Target, a DUF3291 domain-containing protein from Alphaproteobacteria: MIMGPEWENAHAIVQMQEGVQEFDWIHALLHWIEADMGNADYWYRRAGKKRATPSVSAEWTHIATALSGETRH

Starting minibinder: PPPKKLTRRERLKMRLELLSLTAYEYAIKTGDYSMFRLSLKMLGIEAPADAFDGEDPEATTREYKEMMMAAIERMTSKMPDN

Modelled complex:
Amino acid sequence: MIMGPEWENAHAIVQMQEGVQEFDWIHALLHWIEADMGNADYWYRRAGKKRATPSVSAEWTHIATALSGETRH
Amino acid sequence: PPPKKLTRRERLKMRLELLSLTAYEYAIKTGDYSMFRLSLKMLGIEAPADAFDGEDPEATTREYKEMMMAAIERMTSKMPDN
């Protein structure tokens, strides 16, 4: 799938923050959106997360919800 | 290179921008606006049920994306800079 400039912008952001768990997790989702499952799996592992849902939209919701609960630290 | 240290405000802003941009891109590429509508709702932006049914849904989506970016800026500008 050919991705547009908003994807490229998001991808650049997560590349600048490699090693930060929340950004590595979103990095995995970015590769899922473009259907690059090899890279998606790599970034899930780097983030210490597993795919929790069967779809991009459900996974986006899962990640957004989880990160709202983790920001207190 | 090592990641840049971010303040809490910058980190939240970047997270919200990332989630919004991913929802935007998914909607534009697939025509499935479910994530985008949810991201708008999470930012307190109301869109009519038929908002994306018009002649140019991509232009409408870009307008809402700009509203989302402005909302993120307003929300995070009130946070402490640490």

All structures and outcomes here were computed, and none was measured in an experiment.

The first variant combined the binder edits Arg11Trp and Leu19Phe, and the predicted verdict was neutral for binding. Trp11 gave up the arginine's salt bridge to target Glu22 for a hydrogen bond and added contact with target Val20. Phe19, also on helix 1, kept the leucine's contacts and reached target Ile63 and Leu67. Extra packing may have offset the lost charge pair, but neither edit was tried alone. The starting design remained the running best.

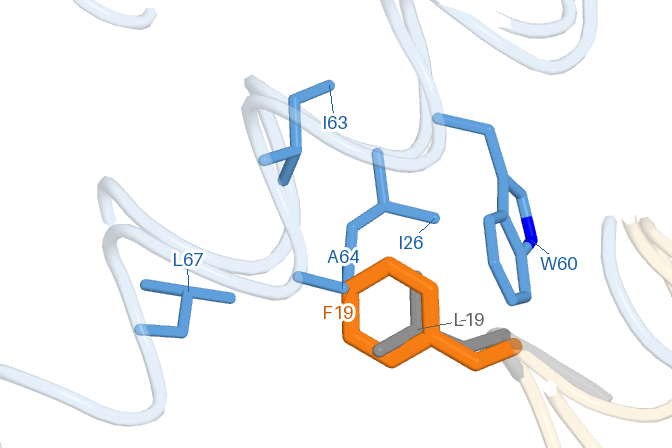
Leu19Phe beside target Ile26, Trp60, Ile63, Ala64 and Leu67, with the old side chain in gray, the new one in orange and target residues in blue. These views use one predicted model apiece and draw its polar contacts as dashes; some don't hold up in repeat predictions, and the text doesn't count them.

The model suggested that Tyr26Ile left affinity higher than before. On binder helix 1, the tyrosine had rested against only target Val56, whereas isoleucine touched target Ile33, Val56 and Trp60. A compact, branched hydrocarbon probably fitted this nonpolar patch better than a long ring with a polar tip. Tyr26Ile was carried forward into the running best.

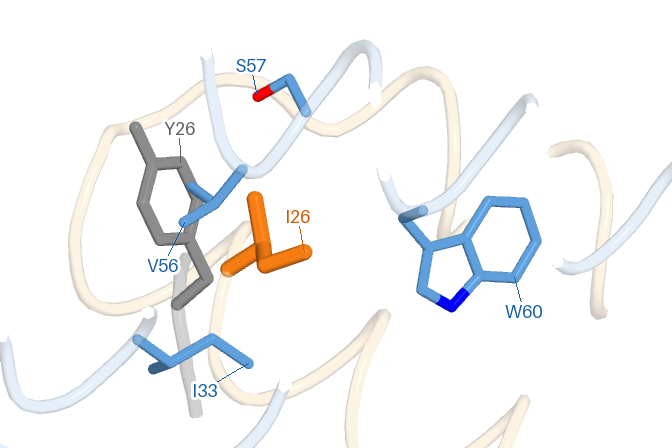
Tyr26Ile with target Ile33, Val56, Ser57 and Trp60.

The variant with Arg15Trp and Met42Trp was predicted to associate less readily than the running best. Binder Arg15 had formed a salt bridge with target Glu22 and hydrogen bonds to target Thr71 and the Leu67 backbone. Tryptophan lay against the latter two residues but made none of those bonds. On helix 2, Trp42 gained contact with target Trp60 and Ala64. The lost polar network seemed the likelier cause, though the edits were not separated.

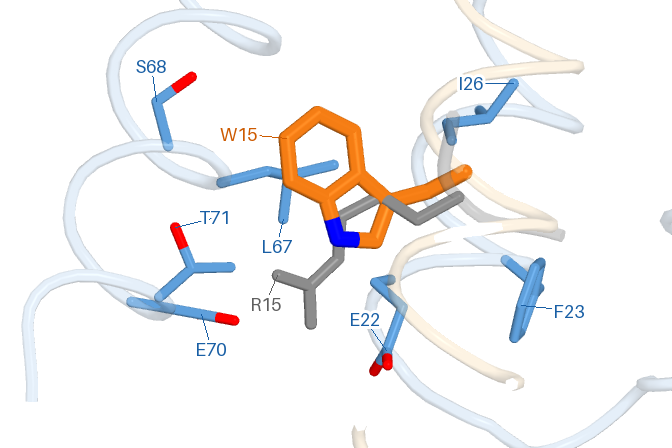
Arg15Trp among target residues including Glu22, Leu67, Glu70 and Thr71.

Compared with the running best, the binder carrying Pro3Val showed essentially no change in computed affinity. Proline, in the binder's N-terminal loop, had leaned on target Gln17, while valine only grazed target Gln17, Glu18 and Val20. That peripheral contact apparently contributed little, and the edit was not kept.

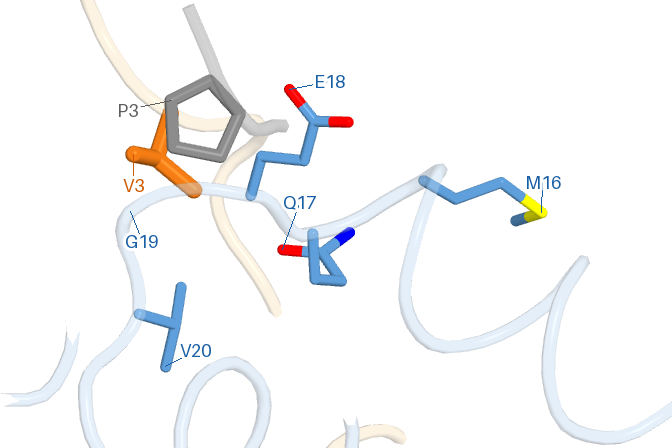
Pro3Val next to the target stretch from Met16 to Val20.

Engineered into the running best, Ile28Leu preserved predicted binding. This helix 1 position sat at the fringe of the interface, where isoleucine brushed target Gly4 and leucine brushed target Met1 and Pro5. Swapping isomers presumably mattered little with so little contact, and Ile28 stayed.

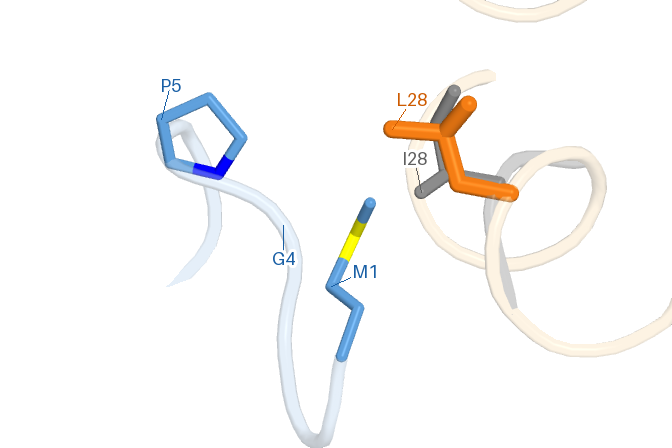
Ile28Leu near target Met1, Gly4 and Pro5.

Next came Leu6Lys with Asp32Pro, which neither raised nor lowered modelled affinity relative to the running best. Both sat in binder loops. Lys6 held on to target Gln17 but lost the leucine's contact with target Phe23, and Pro32 lacked the aspartate's hydrogen bond to target Ser57. Neither interaction appeared essential, but the pair was not carried forward.

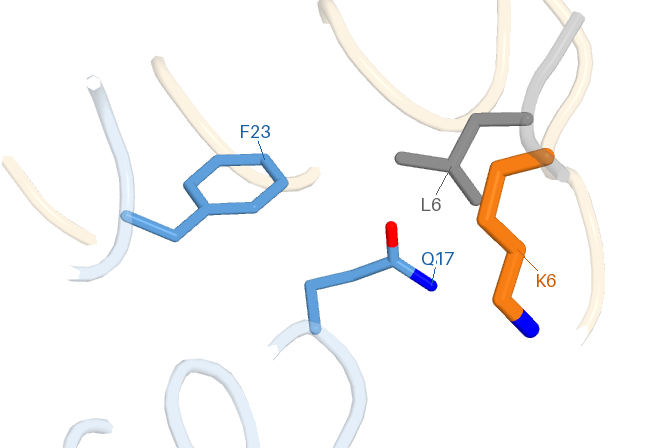
Leu6Lys with target Gln17 and Phe23.

For Leu19Asp, the predicted verdict was strongly destabilizing for binding. Binder Leu19 had nestled against target Trp60 and Ala64, with a backbone hydrogen bond to the tryptophan. With aspartate, the binder could not be placed reliably, so there were no new contacts to interpret. The likely problem was the cost of stripping water from a carboxylate to set it on a nonpolar surface.

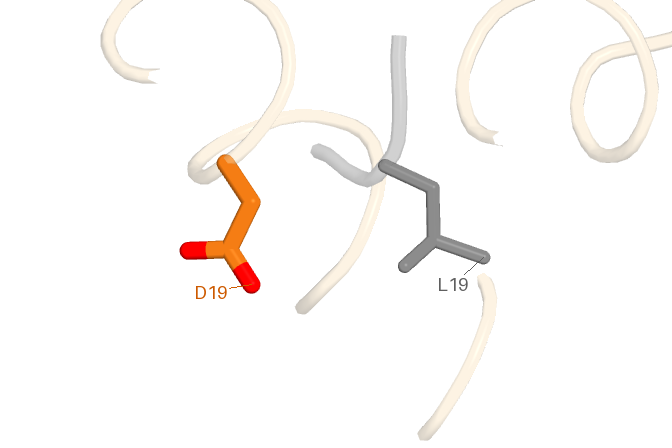
Leu19Asp, with the previous binder overlaid on the variant's pose.

The model suggested that Leu18Ile together with Leu21Ile left affinity lower than that of the running best. Binder Leu18 had fitted among target Ala10, Ile13, Val14, Phe23 and Ile26, and isoleucine no longer reached Ala10. Ile21 touched target Glu6 and Ala10 just as leucine had. Branching closer to the backbone may have spoiled the fit of helix 1, although neither edit could be blamed individually.

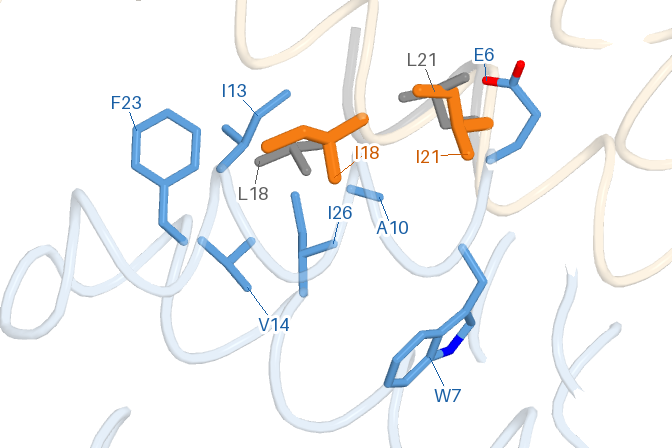
Leu18Ile and Leu21Ile with target Glu6, Ala10, Ile13, Val14, Phe23 and Ile26.

The Met35Tyr variant was expected to associate less readily than the running best. From binder helix 2, methionine had contacted target Ser57 and Trp60. Tyrosine gained a hydrogen bond to the serine but lost the tryptophan, and binder Leu19 also stopped packing against that ring. The new polar bond seemed a poor trade for nonpolar cover around target Trp60.

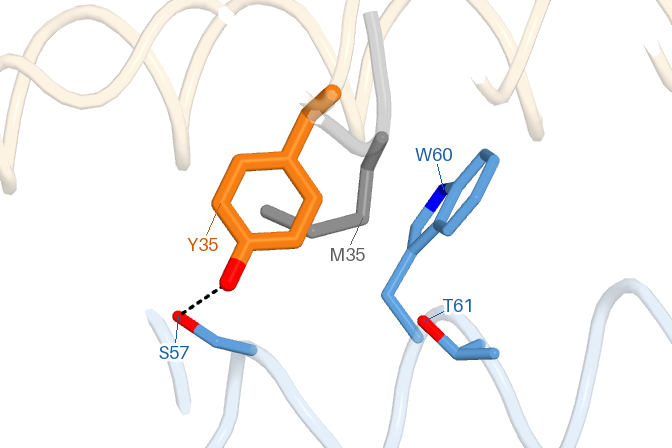
Met35Tyr beside target Ser57, Trp60 and Thr61.

In comparison to the running best, the binder carrying Leu19Glu and Met42Asn showed a large loss of predicted affinity. No trustworthy bound arrangement emerged. Binder Met42 had only skimmed target Ser68, while Leu19 had sat against target Trp60 and Ala64. Given the result with aspartate alone, a negative charge at position 19 was the main suspect, though Asn42 may have contributed.

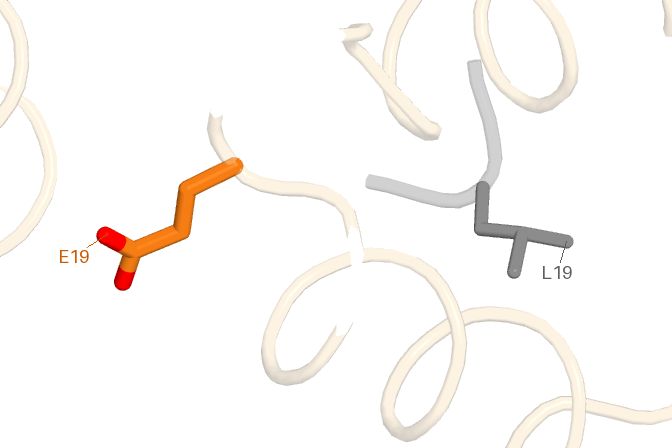
Leu19Glu, with the previous binder superimposed on the new pose.

Introduced into the running best, Leu18Phe and Tyr24Trp greatly loosened modelled binding. Binder Leu18 had occupied the hydrophobic site around target Ile13, Val14 and Phe23, and binder Tyr24 had lain against target Pro5 and Glu6. Both edits added bulk to helix 1. Overfilling the leucine's site was a plausible cause, but the new complex was too uncertain to confirm it or to clear Trp24.

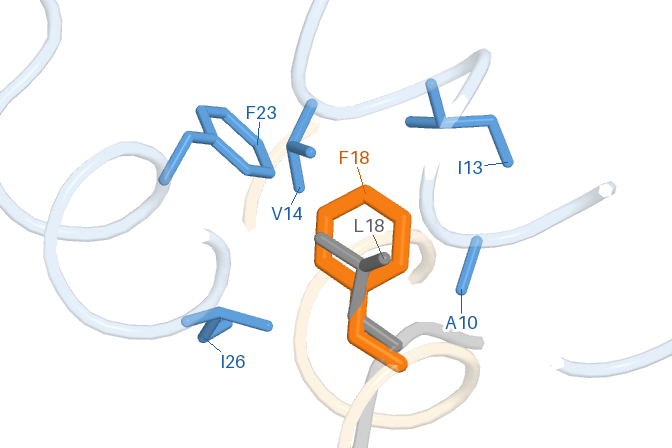
Leu18Phe with target Ala10, Ile13, Val14, Phe23 and Ile26.

The next edit was Glu25His, and relative to the running best, computed affinity fell. The glutamate on helix 1 had hydrogen-bonded to the target backbone at Gly4, Glu6 and Trp7. Histidine touched target Trp7 and Ile33 and bonded to target Glu34, which also gained a salt bridge from binder Lys29. These additions apparently could not replace a carboxylate, which is well suited to accepting hydrogen bonds from backbone amides.

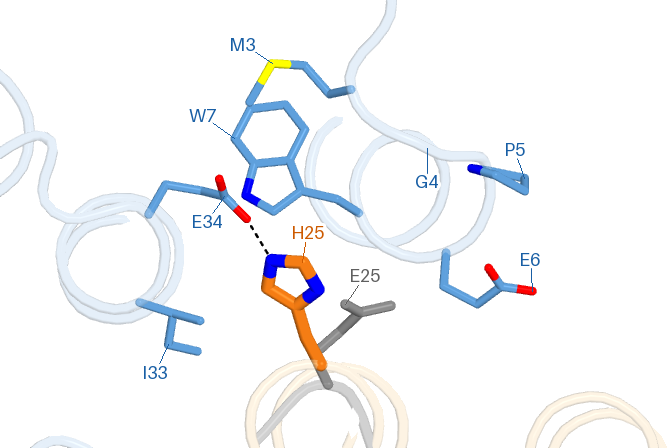
Glu25His among target residues including Gly4, Glu6, Trp7, Ile33 and Glu34.

For Thr22Ile plus Met42Ile, the computed verdict was destabilizing for binding. On helix 1, Thr22 had tucked against target Leu29, Leu30 and Ile33 while hydrogen-bonding to target Trp60. Isoleucine contacted target Trp7, Leu30 and Trp60 without that bond. Binder position 42 went from marginal contact to nothing consistent. This pointed to the loss of threonine's small size and hydroxyl, although the pairing left room for doubt.

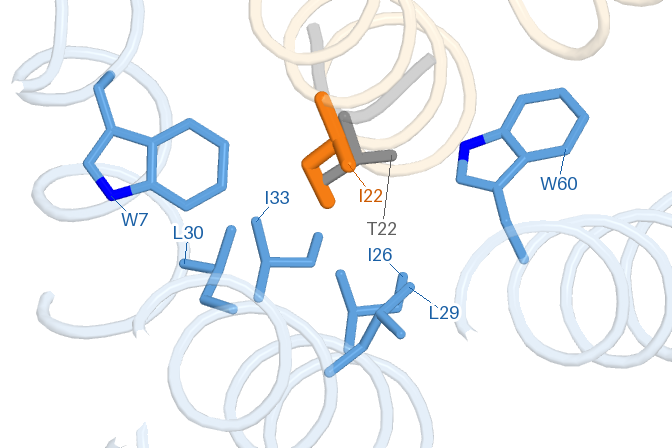
Thr22Ile with target Trp7, Leu29, Leu30, Ile33 and Trp60.

The model suggested that Thr22Lys left affinity far below that of the running best. The threonine's packing and its hydrogen bond to target Trp60 gave way to a complex with no dependable geometry. Lysine was probably too long for the site, and its charge would be costly to bury among the target's leucines and isoleucine.

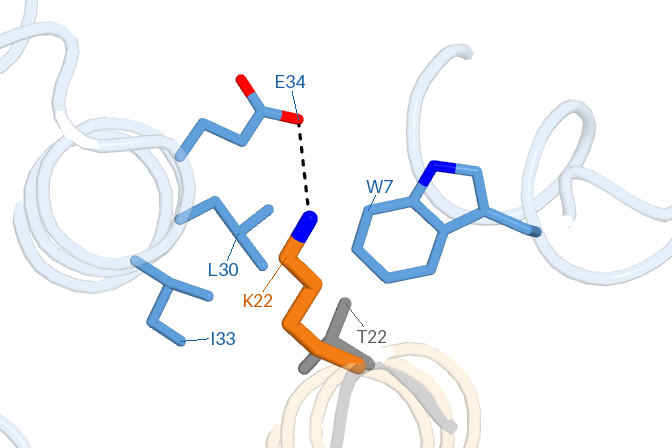
Thr22Lys with target Trp7, Leu30, Ile33 and Glu34, the previous binder overlaid on the new pose.

The variant with Leu19Met and Ala59Ser was predicted to associate more readily than the running best. Met19 retained the leucine's contacts with target Trp60 and Ala64, including the backbone hydrogen bond, and extended to target Ile26 and Ile63. Binder position 59, on helix 3, had no persistent target contact before or after, making Met19 the likelier contributor without isolating it. Phenylalanine had also added contacts here with no net gain, so methionine's flexibility may have mattered as well as its reach. Both edits joined Tyr26Ile in the running best.

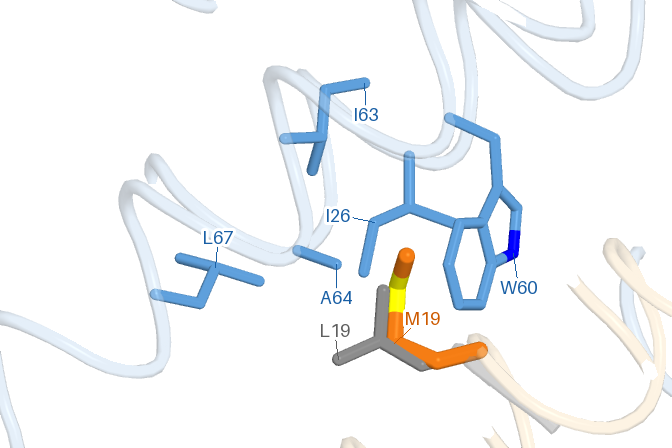
Leu19Met beside target Ile26, Trp60, Ile63, Ala64 and Leu67.

Against this new running best, the binder carrying Leu21Tyr showed no appreciable change in predicted affinity. Tyrosine kept the leucine's contacts with target Glu6, Asn9 and Ala10 and added a hydrogen bond to Asn9. Such a bond may do little more than replace one to water. The ring was tolerated but not adopted.

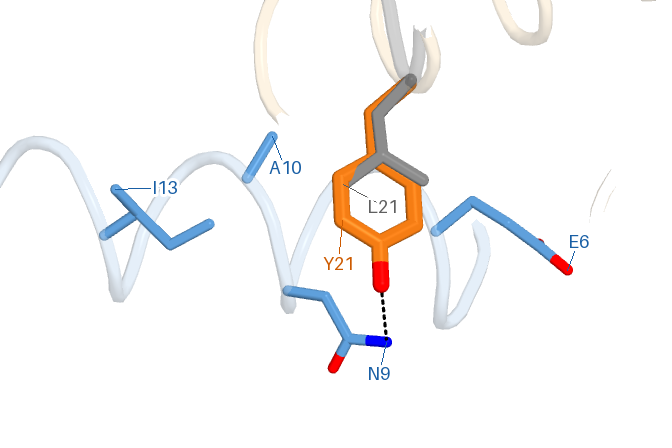
Leu21Tyr with target Glu6, Asn9, Ala10 and Ile13.

Built into the running best, Thr22Tyr sharply weakened modelled binding. As with lysine, no reliable placement of the binder was found. The space that threonine had occupied between target Leu29, Leu30, Ile33 and Trp60 was probably too tight for an aromatic ring, even one that carried a hydroxyl.

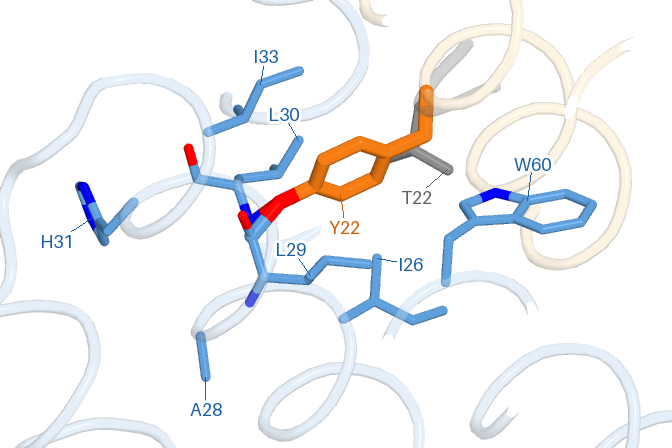
Thr22Tyr among target residues including Leu29, Leu30, Ile33 and Trp60.

Another variant paired Met14Leu with Met35Ala, and expected affinity stayed about level with the running best. Leu14, on helix 1, met target Ile13 and Phe23 just as methionine had. Ala35 lost target Ser57 but still touched target Trp60. Nearby, binder Ser34 gained a hydrogen bond to target Ser57 and binder Leu38 reached target Thr61, possibly compensating for the shorter side chain. Neither edit was kept.

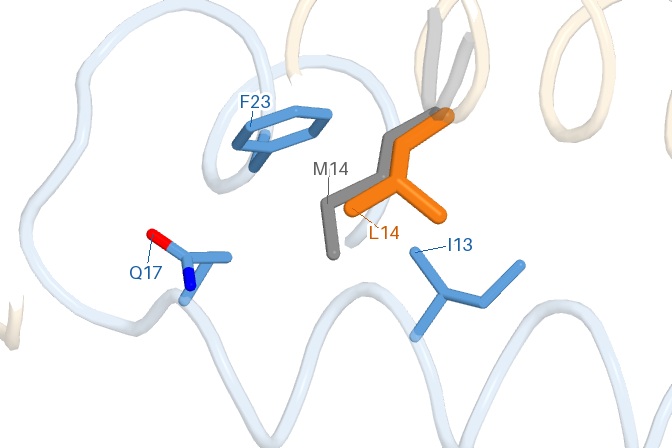
Met14Leu with target Ile13, Gln17 and Phe23.

For Met35Ala with Lys65Phe, the predicted verdict was neutral for binding. Ala35 again kept contact with target Trp60, and its neighbours made the same adjustments. On binder helix 3, Phe65 exchanged the lysine's salt bridge to target Glu6 for contact with target Met3. That charge pair therefore looked replaceable, at least in this combination, and the running best was unchanged.

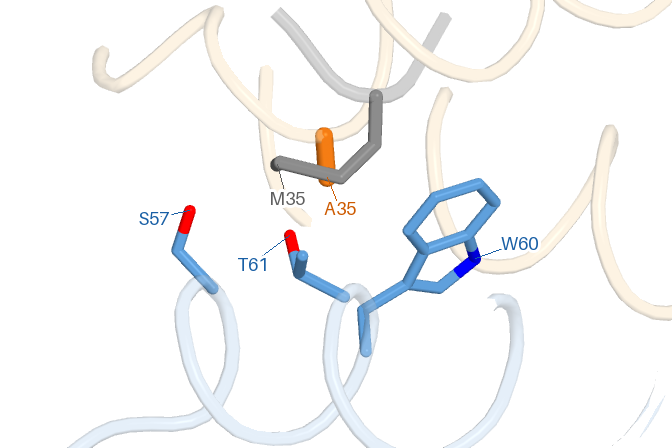
Met35Ala beside target Ser57, Trp60 and Thr61.

The best design overall carried Tyr26Ile, Leu19Met and Ala59Ser, and it was predicted to bind far better than the starting design, with a confidently modelled interface.

Final sequence: PPPKKLTRRERLKMRLELMSLTAYEIAIKTGDYSMFRLSLKMLGIEAPADAFDGEDPESTTREYKEMMMAAIERMTSKMPDN

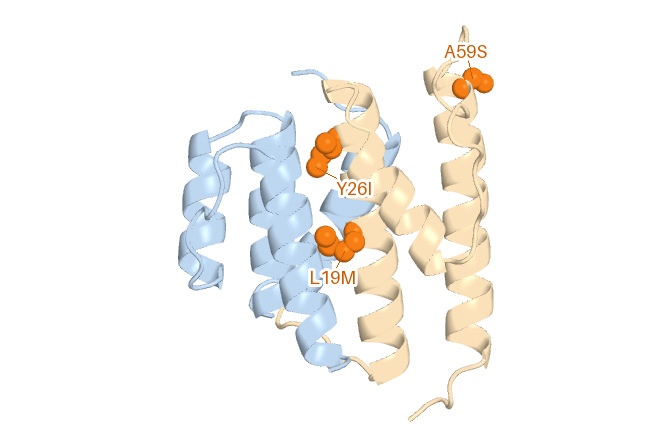
The whole final complex, with the target in pale blue, the binder in pale orange and side chains that differ from the start as orange spheres.

Taken together, the predictions favored an interface carried by binder helix 1, with closely fitted side chains along the target's hydrophobic surface. They preferred leucine at binder position 18, among target Ala10, Ile13, Val14, Phe23 and Ile26. Around target Trp60, they preferred a flexible nonpolar residue such as methionine at binder position 19, a small hydrogen-bonding threonine at 22 and a compact isoleucine at 26. At binder position 35, methionine and alanine both maintained contact with that tryptophan and were accepted.

The favored polar contacts came from binder Glu25, bonded to the target backbone at Trp7, and probably binder Arg15, paired with target Glu22 and Glu70 in the final design. Binder positions 3, 6, 11, 14, 28, 32 and 65 tolerated the replacements tried, often as part of a pair, and position 21 accepted tyrosine.

The predictions argued most strongly against an acidic residue at binder position 19 and a long or bulky one at 22. They also disfavored histidine at 25 and tyrosine at 35 and, on the evidence of paired edits only, tryptophan at 15, isoleucine at 22, and isoleucine or phenylalanine at 18. An added hydrogen bond or a larger side chain was not enough in itself: predicted affinity rose in variants that extended nonpolar packing around target Trp60 while keeping Thr22 in place.